# Side-chain chemistry of a minibinder against a SleB domain protein

This site on the cell wall hydrolase SleB domain-containing protein from Sandarakinorhabdus poses a mixed chemical problem: a binder must accommodate basic, acidic and aromatic side chains, along with exposed loop backbone. All structures and outcomes here are computed, and none rests on a measurement.

Target sequence: MALANVTSTSPPMGGQNAAEVAAATLAQDKADDAARRQAALDPKAVNCMAKVVHHEAGNQPKKGQIAVAQVLVNRVKQGFGDHVCEVANQRGQFFRLARYKPNRKSAEWAEAVAVARAVLAGDVPDHSKGALYFRATWKPANAFFRSRTKVTRLDDHVFYR

Starting binder sequence: MNLTEDQAQDLLLDFEAFVRENQGPEKLKEFNKEFEKIEAKTSMSKALEILEEKYILPYIEKEQ

The two are predicted to dock like this:
């Protein structure tokens, strides 16, 4: 009895329509996909990337933190290494990752982890503009950086390709 | 090669960029893998010296 009434009142004459249902279904599908991407993330990659973000950009606005994290992804794609932890440990651009002990209870660490998860999941826009390098604005550009193409500046970092 | 650590790091960046731009991403990956192996056995300066001979010098422009 109740099921028949529910079926007979399902049509959108009660204020629902097919477009509203389709939009809600699409939103749920996107949320489910995002949750799956988050659950599939490699914890080691998240930790390595979060260490870089926390050390290099821990006091920067979120866009700057995202861009720093994205440089690691860009360097993997461009052949610098096979994965973000390898790239993050390379001499010349980053510090020795294994010796870095972040304050894991800090809000800055929690933010760095959230940025790392978002970047690794592909859930944020590219703020790095494909950069492969960056420097702090207060460090003078050396000959290497002067030979590179500046692609953007985000607060206290200049990004190069 | 007798480089300070800062000088060696800058030179590594130059070599990485040169290899990637002239030989492509797969050669850069080979370069970085070899750098890590040689540096672990010797030094950063020695690794750069050896890899210059293999990845840099053969590809330097030879215009007159």

The binder has 64 residues and meets the target mainly through the first two of its three helices. Mutations are always in the binder, and residues numbered 75 or higher belong to the target. Each step modifies, and is compared with, the reference, meaning the best design so far.

## 1. E5Y

On a first reading of the prediction, E5Y seems binding-neutral. This helix 1 glutamate forms a salt bridge with target R91, whereas tyrosine only grazes target G92. That ion pair therefore appears dispensable, and the starting design remains the reference.

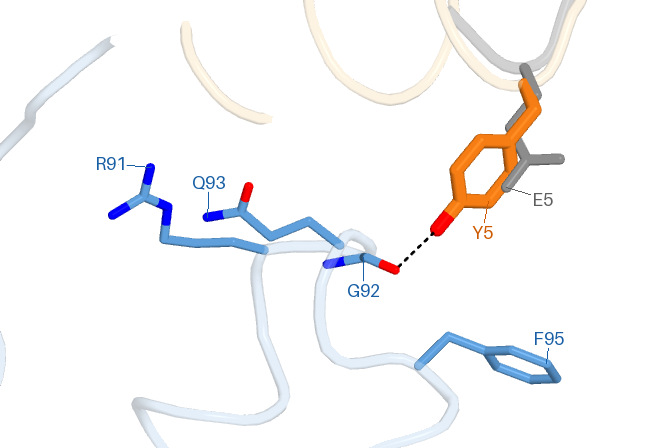
E5Y is shown with the old side chain in gray, the new one in orange, and target R91, G92, Q93 and F95 in blue. Throughout, dashed lines are the polar contacts of just the one model drawn; the text follows the consensus of the predictions, so the two can differ.

## 2. D10E

According to the model, D10E likely enhances binding. The helix 1 aspartate hydrogen-bonds to target N142, while glutamate lies against N142 and hydrogen-bonds to the backbone of target F144. The extra methylene plausibly provides reach and contact surface without altering charge. D10E is carried forward.

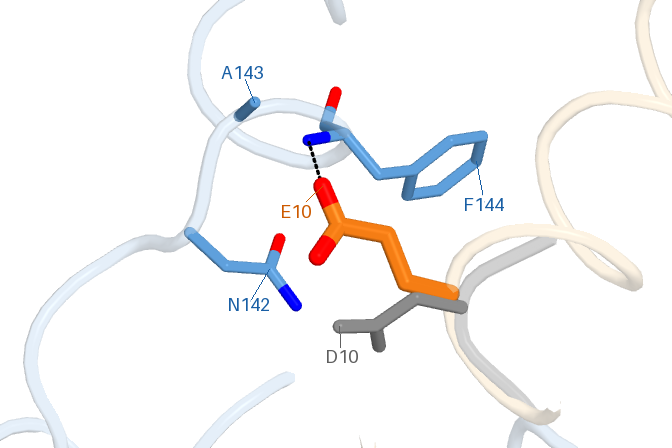
D10E is shown beside target N142, A143 and F144.

## 3. E39Y

Carrying E39Y, the binder is predicted to bind less well than the reference. The helix 2 glutamate rests against target R91 and pairs with its charge, but tyrosine only brushes R91 and G92. The bridge from binder E5 to R91 also disappears, suggesting poorer compensation of the arginine's charge. E39 stays.

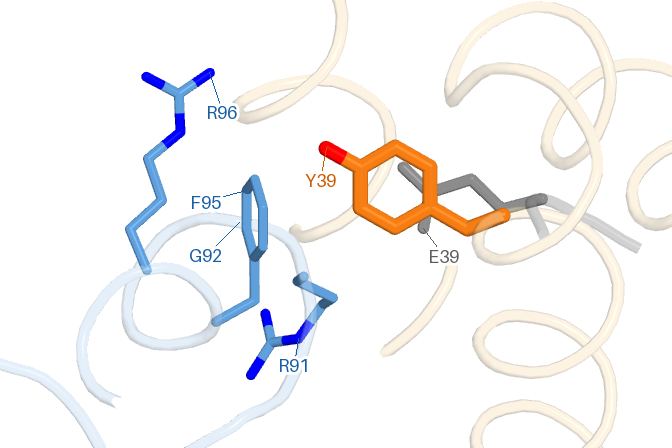
E39Y is shown with target R91, G92, F95 and R96.

## 4. E16Q

If E16Q is made, binding is expected to be much poorer. In the reference, this helix 1 glutamate forms a salt bridge with target R75 and contacts target F80. The variant cannot be placed reliably on the target. Glutamine preserves size but removes charge, so the carboxylate probably matters, although not necessarily through that bridge. E16 is retained.

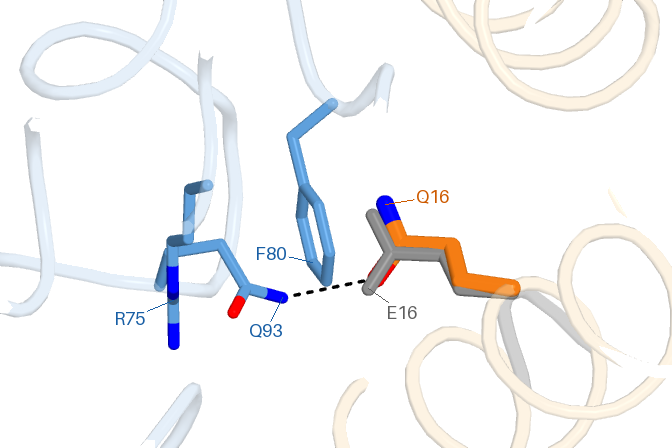
E16Q is shown near target R75, F80 and Q93.

## 5. E10H

At first look, E10H seems to hurt predicted binding severely. Glutamate reaches target N142 and the F144 backbone, whereas the histidine variant has no dependable binding geometry. A rigid, polar ring may fit this spot less readily than a flexible chain, but no contacts are available to confirm this. The reference is unchanged.

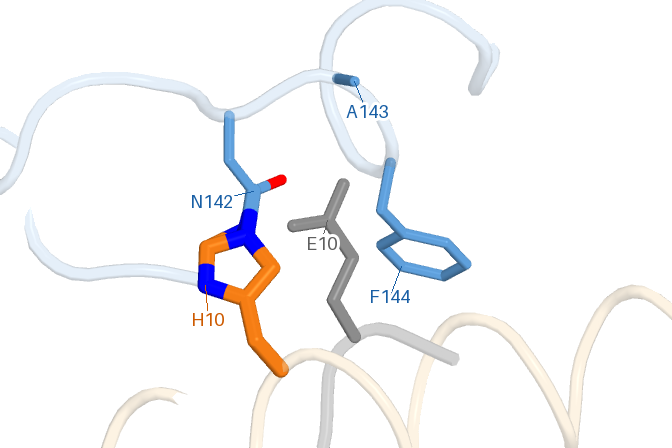
E10H is shown with target N142, A143 and F144.

## 6. L13I+K33N

The model indicates that L13I+K33N likely diminishes binding sharply. Binder L13 in helix 1 sits against target G92, Y133 and F144, while K33 in helix 2 pairs with target D82 and E86. The variant yields no trustworthy complex. Altered branching, lost charge or both could be responsible, and neither mutation is kept.

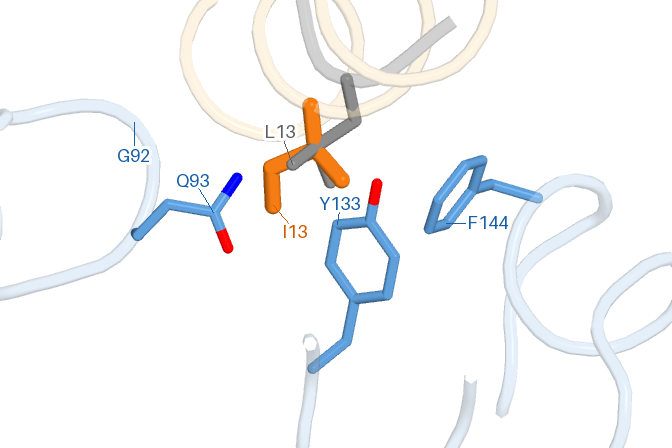
L13I is shown among target G92, Q93, Y133 and F144.

## 7. Q9E+D14F

With Q9E+D14F, the binder is greatly improved over the reference in modelled binding. Both original helix 1 residues make only glancing contact. E9 now forms a salt bridge with target R91 and meets G92, while F14 lies against target A143 and F144.

Charge pairing and nonpolar burial are both plausible contributors, and this step does not separate them. The gain comes despite loss of the bridge between binder E16 and target R75. Both mutations enter the reference.

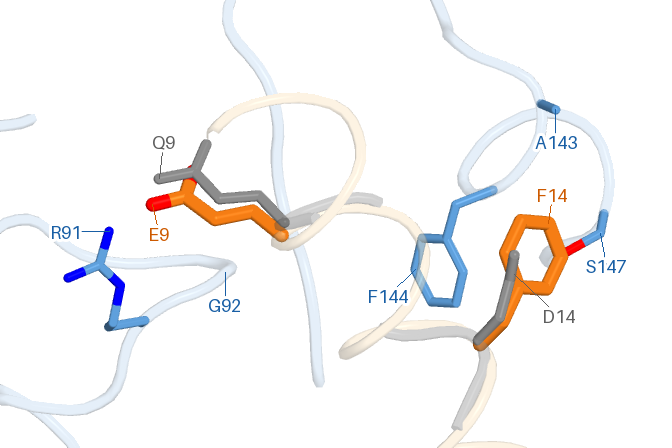
Q9E+D14F is shown with target R91, G92, A143, F144 and S147.

## 8. E36Y

Once E36Y is made, binding is predicted to be better. The helix 2 glutamate sits near another negative charge, target E86. Tyrosine instead rests on target Q90 and hydrogen-bonds to the R91 backbone, and binder E9 also settles against R91. Relief of repulsion and added contact probably work together. E36Y is carried forward.

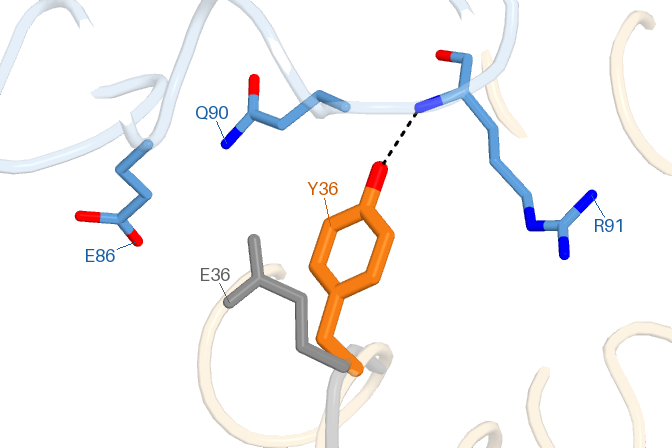
E36Y is shown beside target E86, Q90 and R91.

## 9. L12D

In brief, L12D seems to hurt computed binding badly. The helix 1 leucine lies against target R91, whereas aspartate keeps no consistent target contact. Although its charge complements arginine, aspartate is probably too short and polar to replace leucine's nonpolar surface. L12 stays.

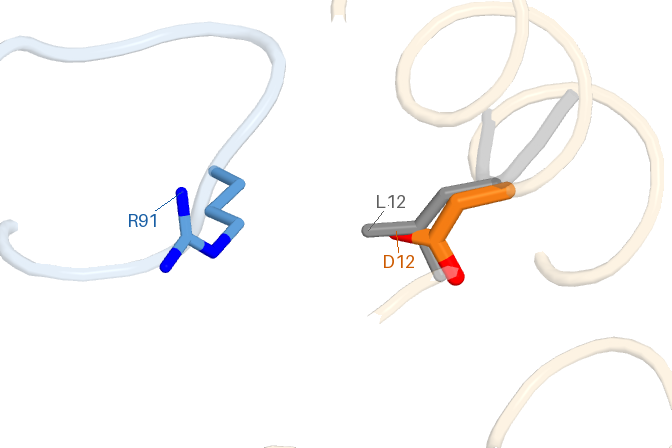
L12D is shown next to target R91.

## 10. K33Y+E39F

By the model's account, K33Y+E39F likely diminishes binding greatly. These helix 2 mutations remove the charges that link binder K33 to target D82 and E86, and binder E39 to target R91. No reliable arrangement of the complex emerges. Aromatic rings presumably cannot replace those ion pairs, though each mutation's share is unresolved. The pair is dropped.

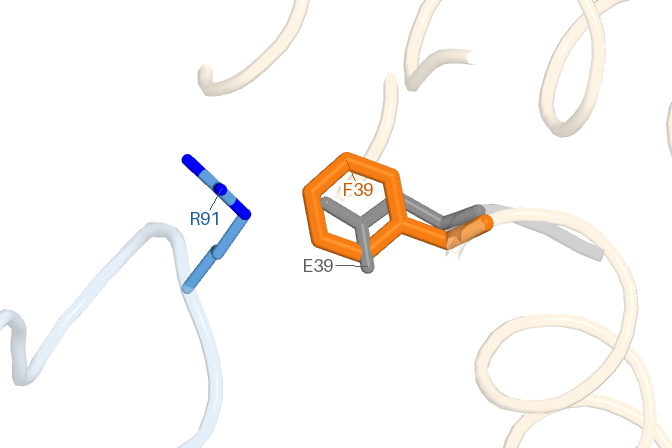
E39F is shown near target R91, with the variant laid onto the earlier design's pose.

## 11. E16V+L28K

Bearing E16V+L28K, the binder is strongly impaired in predicted binding relative to the reference. Binder E16 in helix 1 and L28 in helix 2 both contact target F80, and L28 also meets G79. The variant's position on the target is uncertain. A short branched residue and a charged one may cover this loop poorly, but their effects cannot be separated. Neither is adopted.

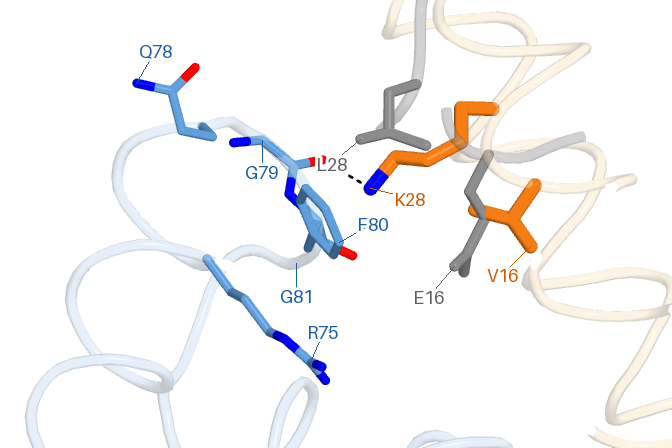
E16V+L28K is shown with target R75, Q78, G79, F80 and G81.

## 12. E39R

If E39R is introduced, binding is expected to be poorer. The salt bridge to target R91 gives way to an arginine near the similarly charged target R96. Binder E5 and E9 also lose their bridges to R91. Together with E39Y, this suggests that an acid at position 39 supports the surrounding charge network. E39 is retained.

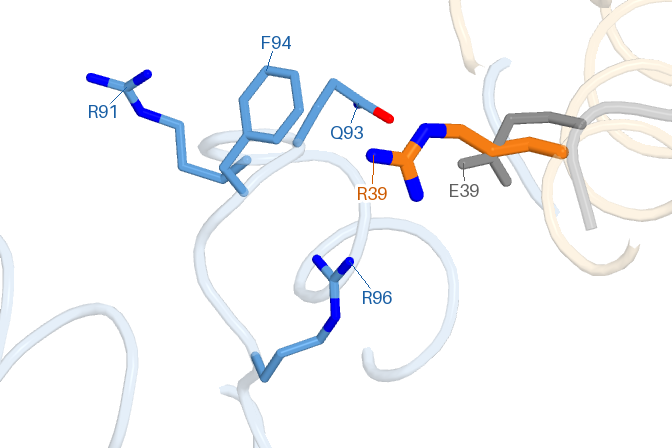
E39R is shown among target R91, Q93, F94 and R96.

## 13. K33I

A quick reading of K33I points to a large loss in predicted binding. Lysine bridges to target D82 and E86, while the isoleucine variant finds no well-defined placement. This single mutation supports a need for positive charge facing the acidic patch. Losing lysine may thus also contribute to the outcomes of steps 6 and 10. K33 stays.

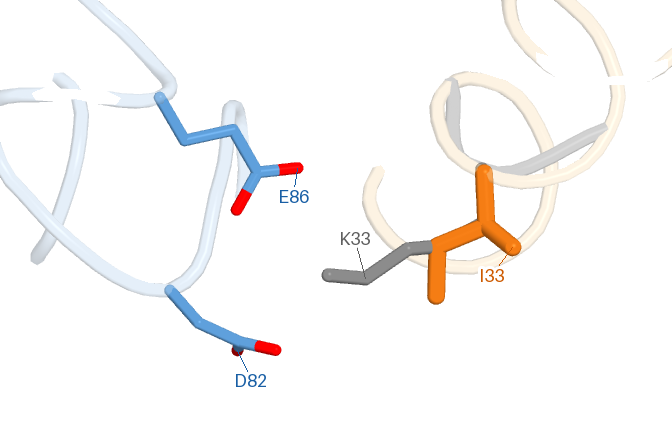
K33I is shown near target D82 and E86, with the variant superimposed on the earlier design's pose.

## 14. E9I+E63N

As modelled, E9I+E63N likely has little effect on binding. Isoleucine keeps contact with target R91 but gives up the salt bridge and the G92 contact, and binder L12 disengages from R91. Loop position 63 has no lasting target contact in either form.

The charge at position 9 thus appears replaceable, which hints, without proving it, that F14 matters more in step 7. The reference is unchanged.

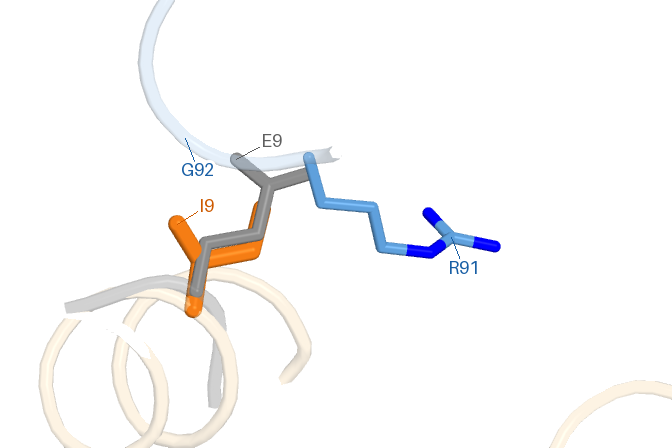
E9I is shown beside target R91 and G92.

## 15. E10L

Carrying E10L, the binder is about level with the reference in predicted binding. Glutamate contacts target N142 and hydrogen-bonds to the backbone of A143 and F144. Leucine instead leans on F144, which binder A17 now also touches. Nonpolar contact plausibly offsets the lost hydrogen bonds. E10 is retained.

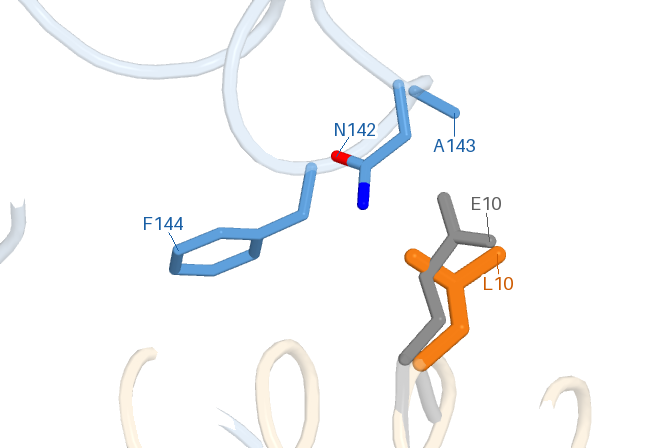
E10L is shown with target N142, A143 and F144.

## 16. L28I

With L28I in place, binding is expected to be poorer. Leucine touches target G79 and F80, but isoleucine reaches only G79. Binder E16 regains its bridge to target R75 and binder Y36 adds contact with R91, yet these apparently do not compensate. Leucine's branching, farther from the backbone, seems better suited to reaching F80. L28 stays.

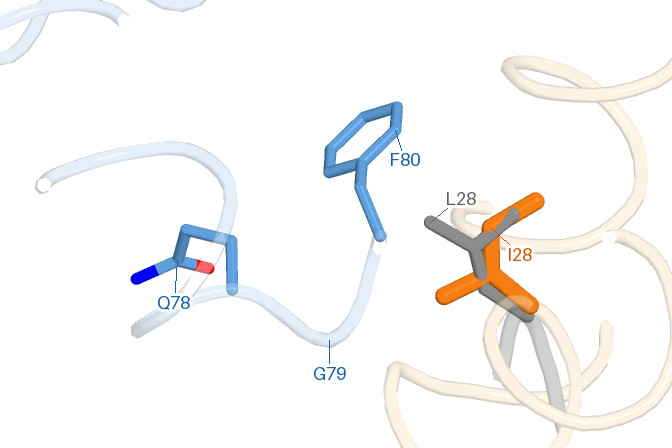
L28I is shown beside target Q78, G79 and F80.

## The resulting design

The best design overall carries Q9E+D10E+D14F+E36Y. Its predicted binding is far better than that of the starting design, and its interface is modelled with confidence.

Final binder sequence: MNLTEDQAEELLLFFEAFVRENQGPEKLKEFNKEFYKIEAKTSMSKALEILEEKYILPYIEKEQ

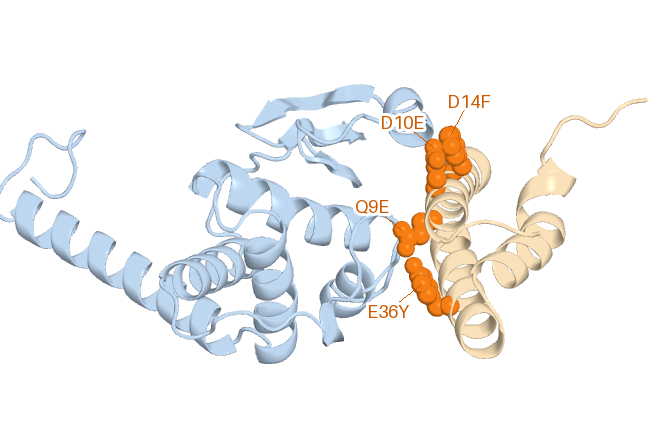
The whole final complex is shown with the target in pale blue, the binder in pale orange, and side chains that differ from the start as orange spheres.

## What the target wants from a binder

The predictions favor charge matched locally: lysine at binder position 33 facing target D82 and E86, glutamate at 39 facing target R91, and tyrosine rather than an acid at 36, near target E86. Target R91 also appears to need nonpolar contact from binder L12, whereas the acids at 5 and 9 each seem replaceable.

Around target F144, the predictions favor binder L13 and F14, although both are assessed only in paired mutations, and either glutamate or leucine at 10. Around target F80, they favor glutamate at 16 and leucine at 28, where even conservative substitutions reduce predicted binding.

They argue against removing the charge at 16 or 33, placing tyrosine or arginine at 39, and introducing histidine at 10, aspartate at 12 or isoleucine at 28.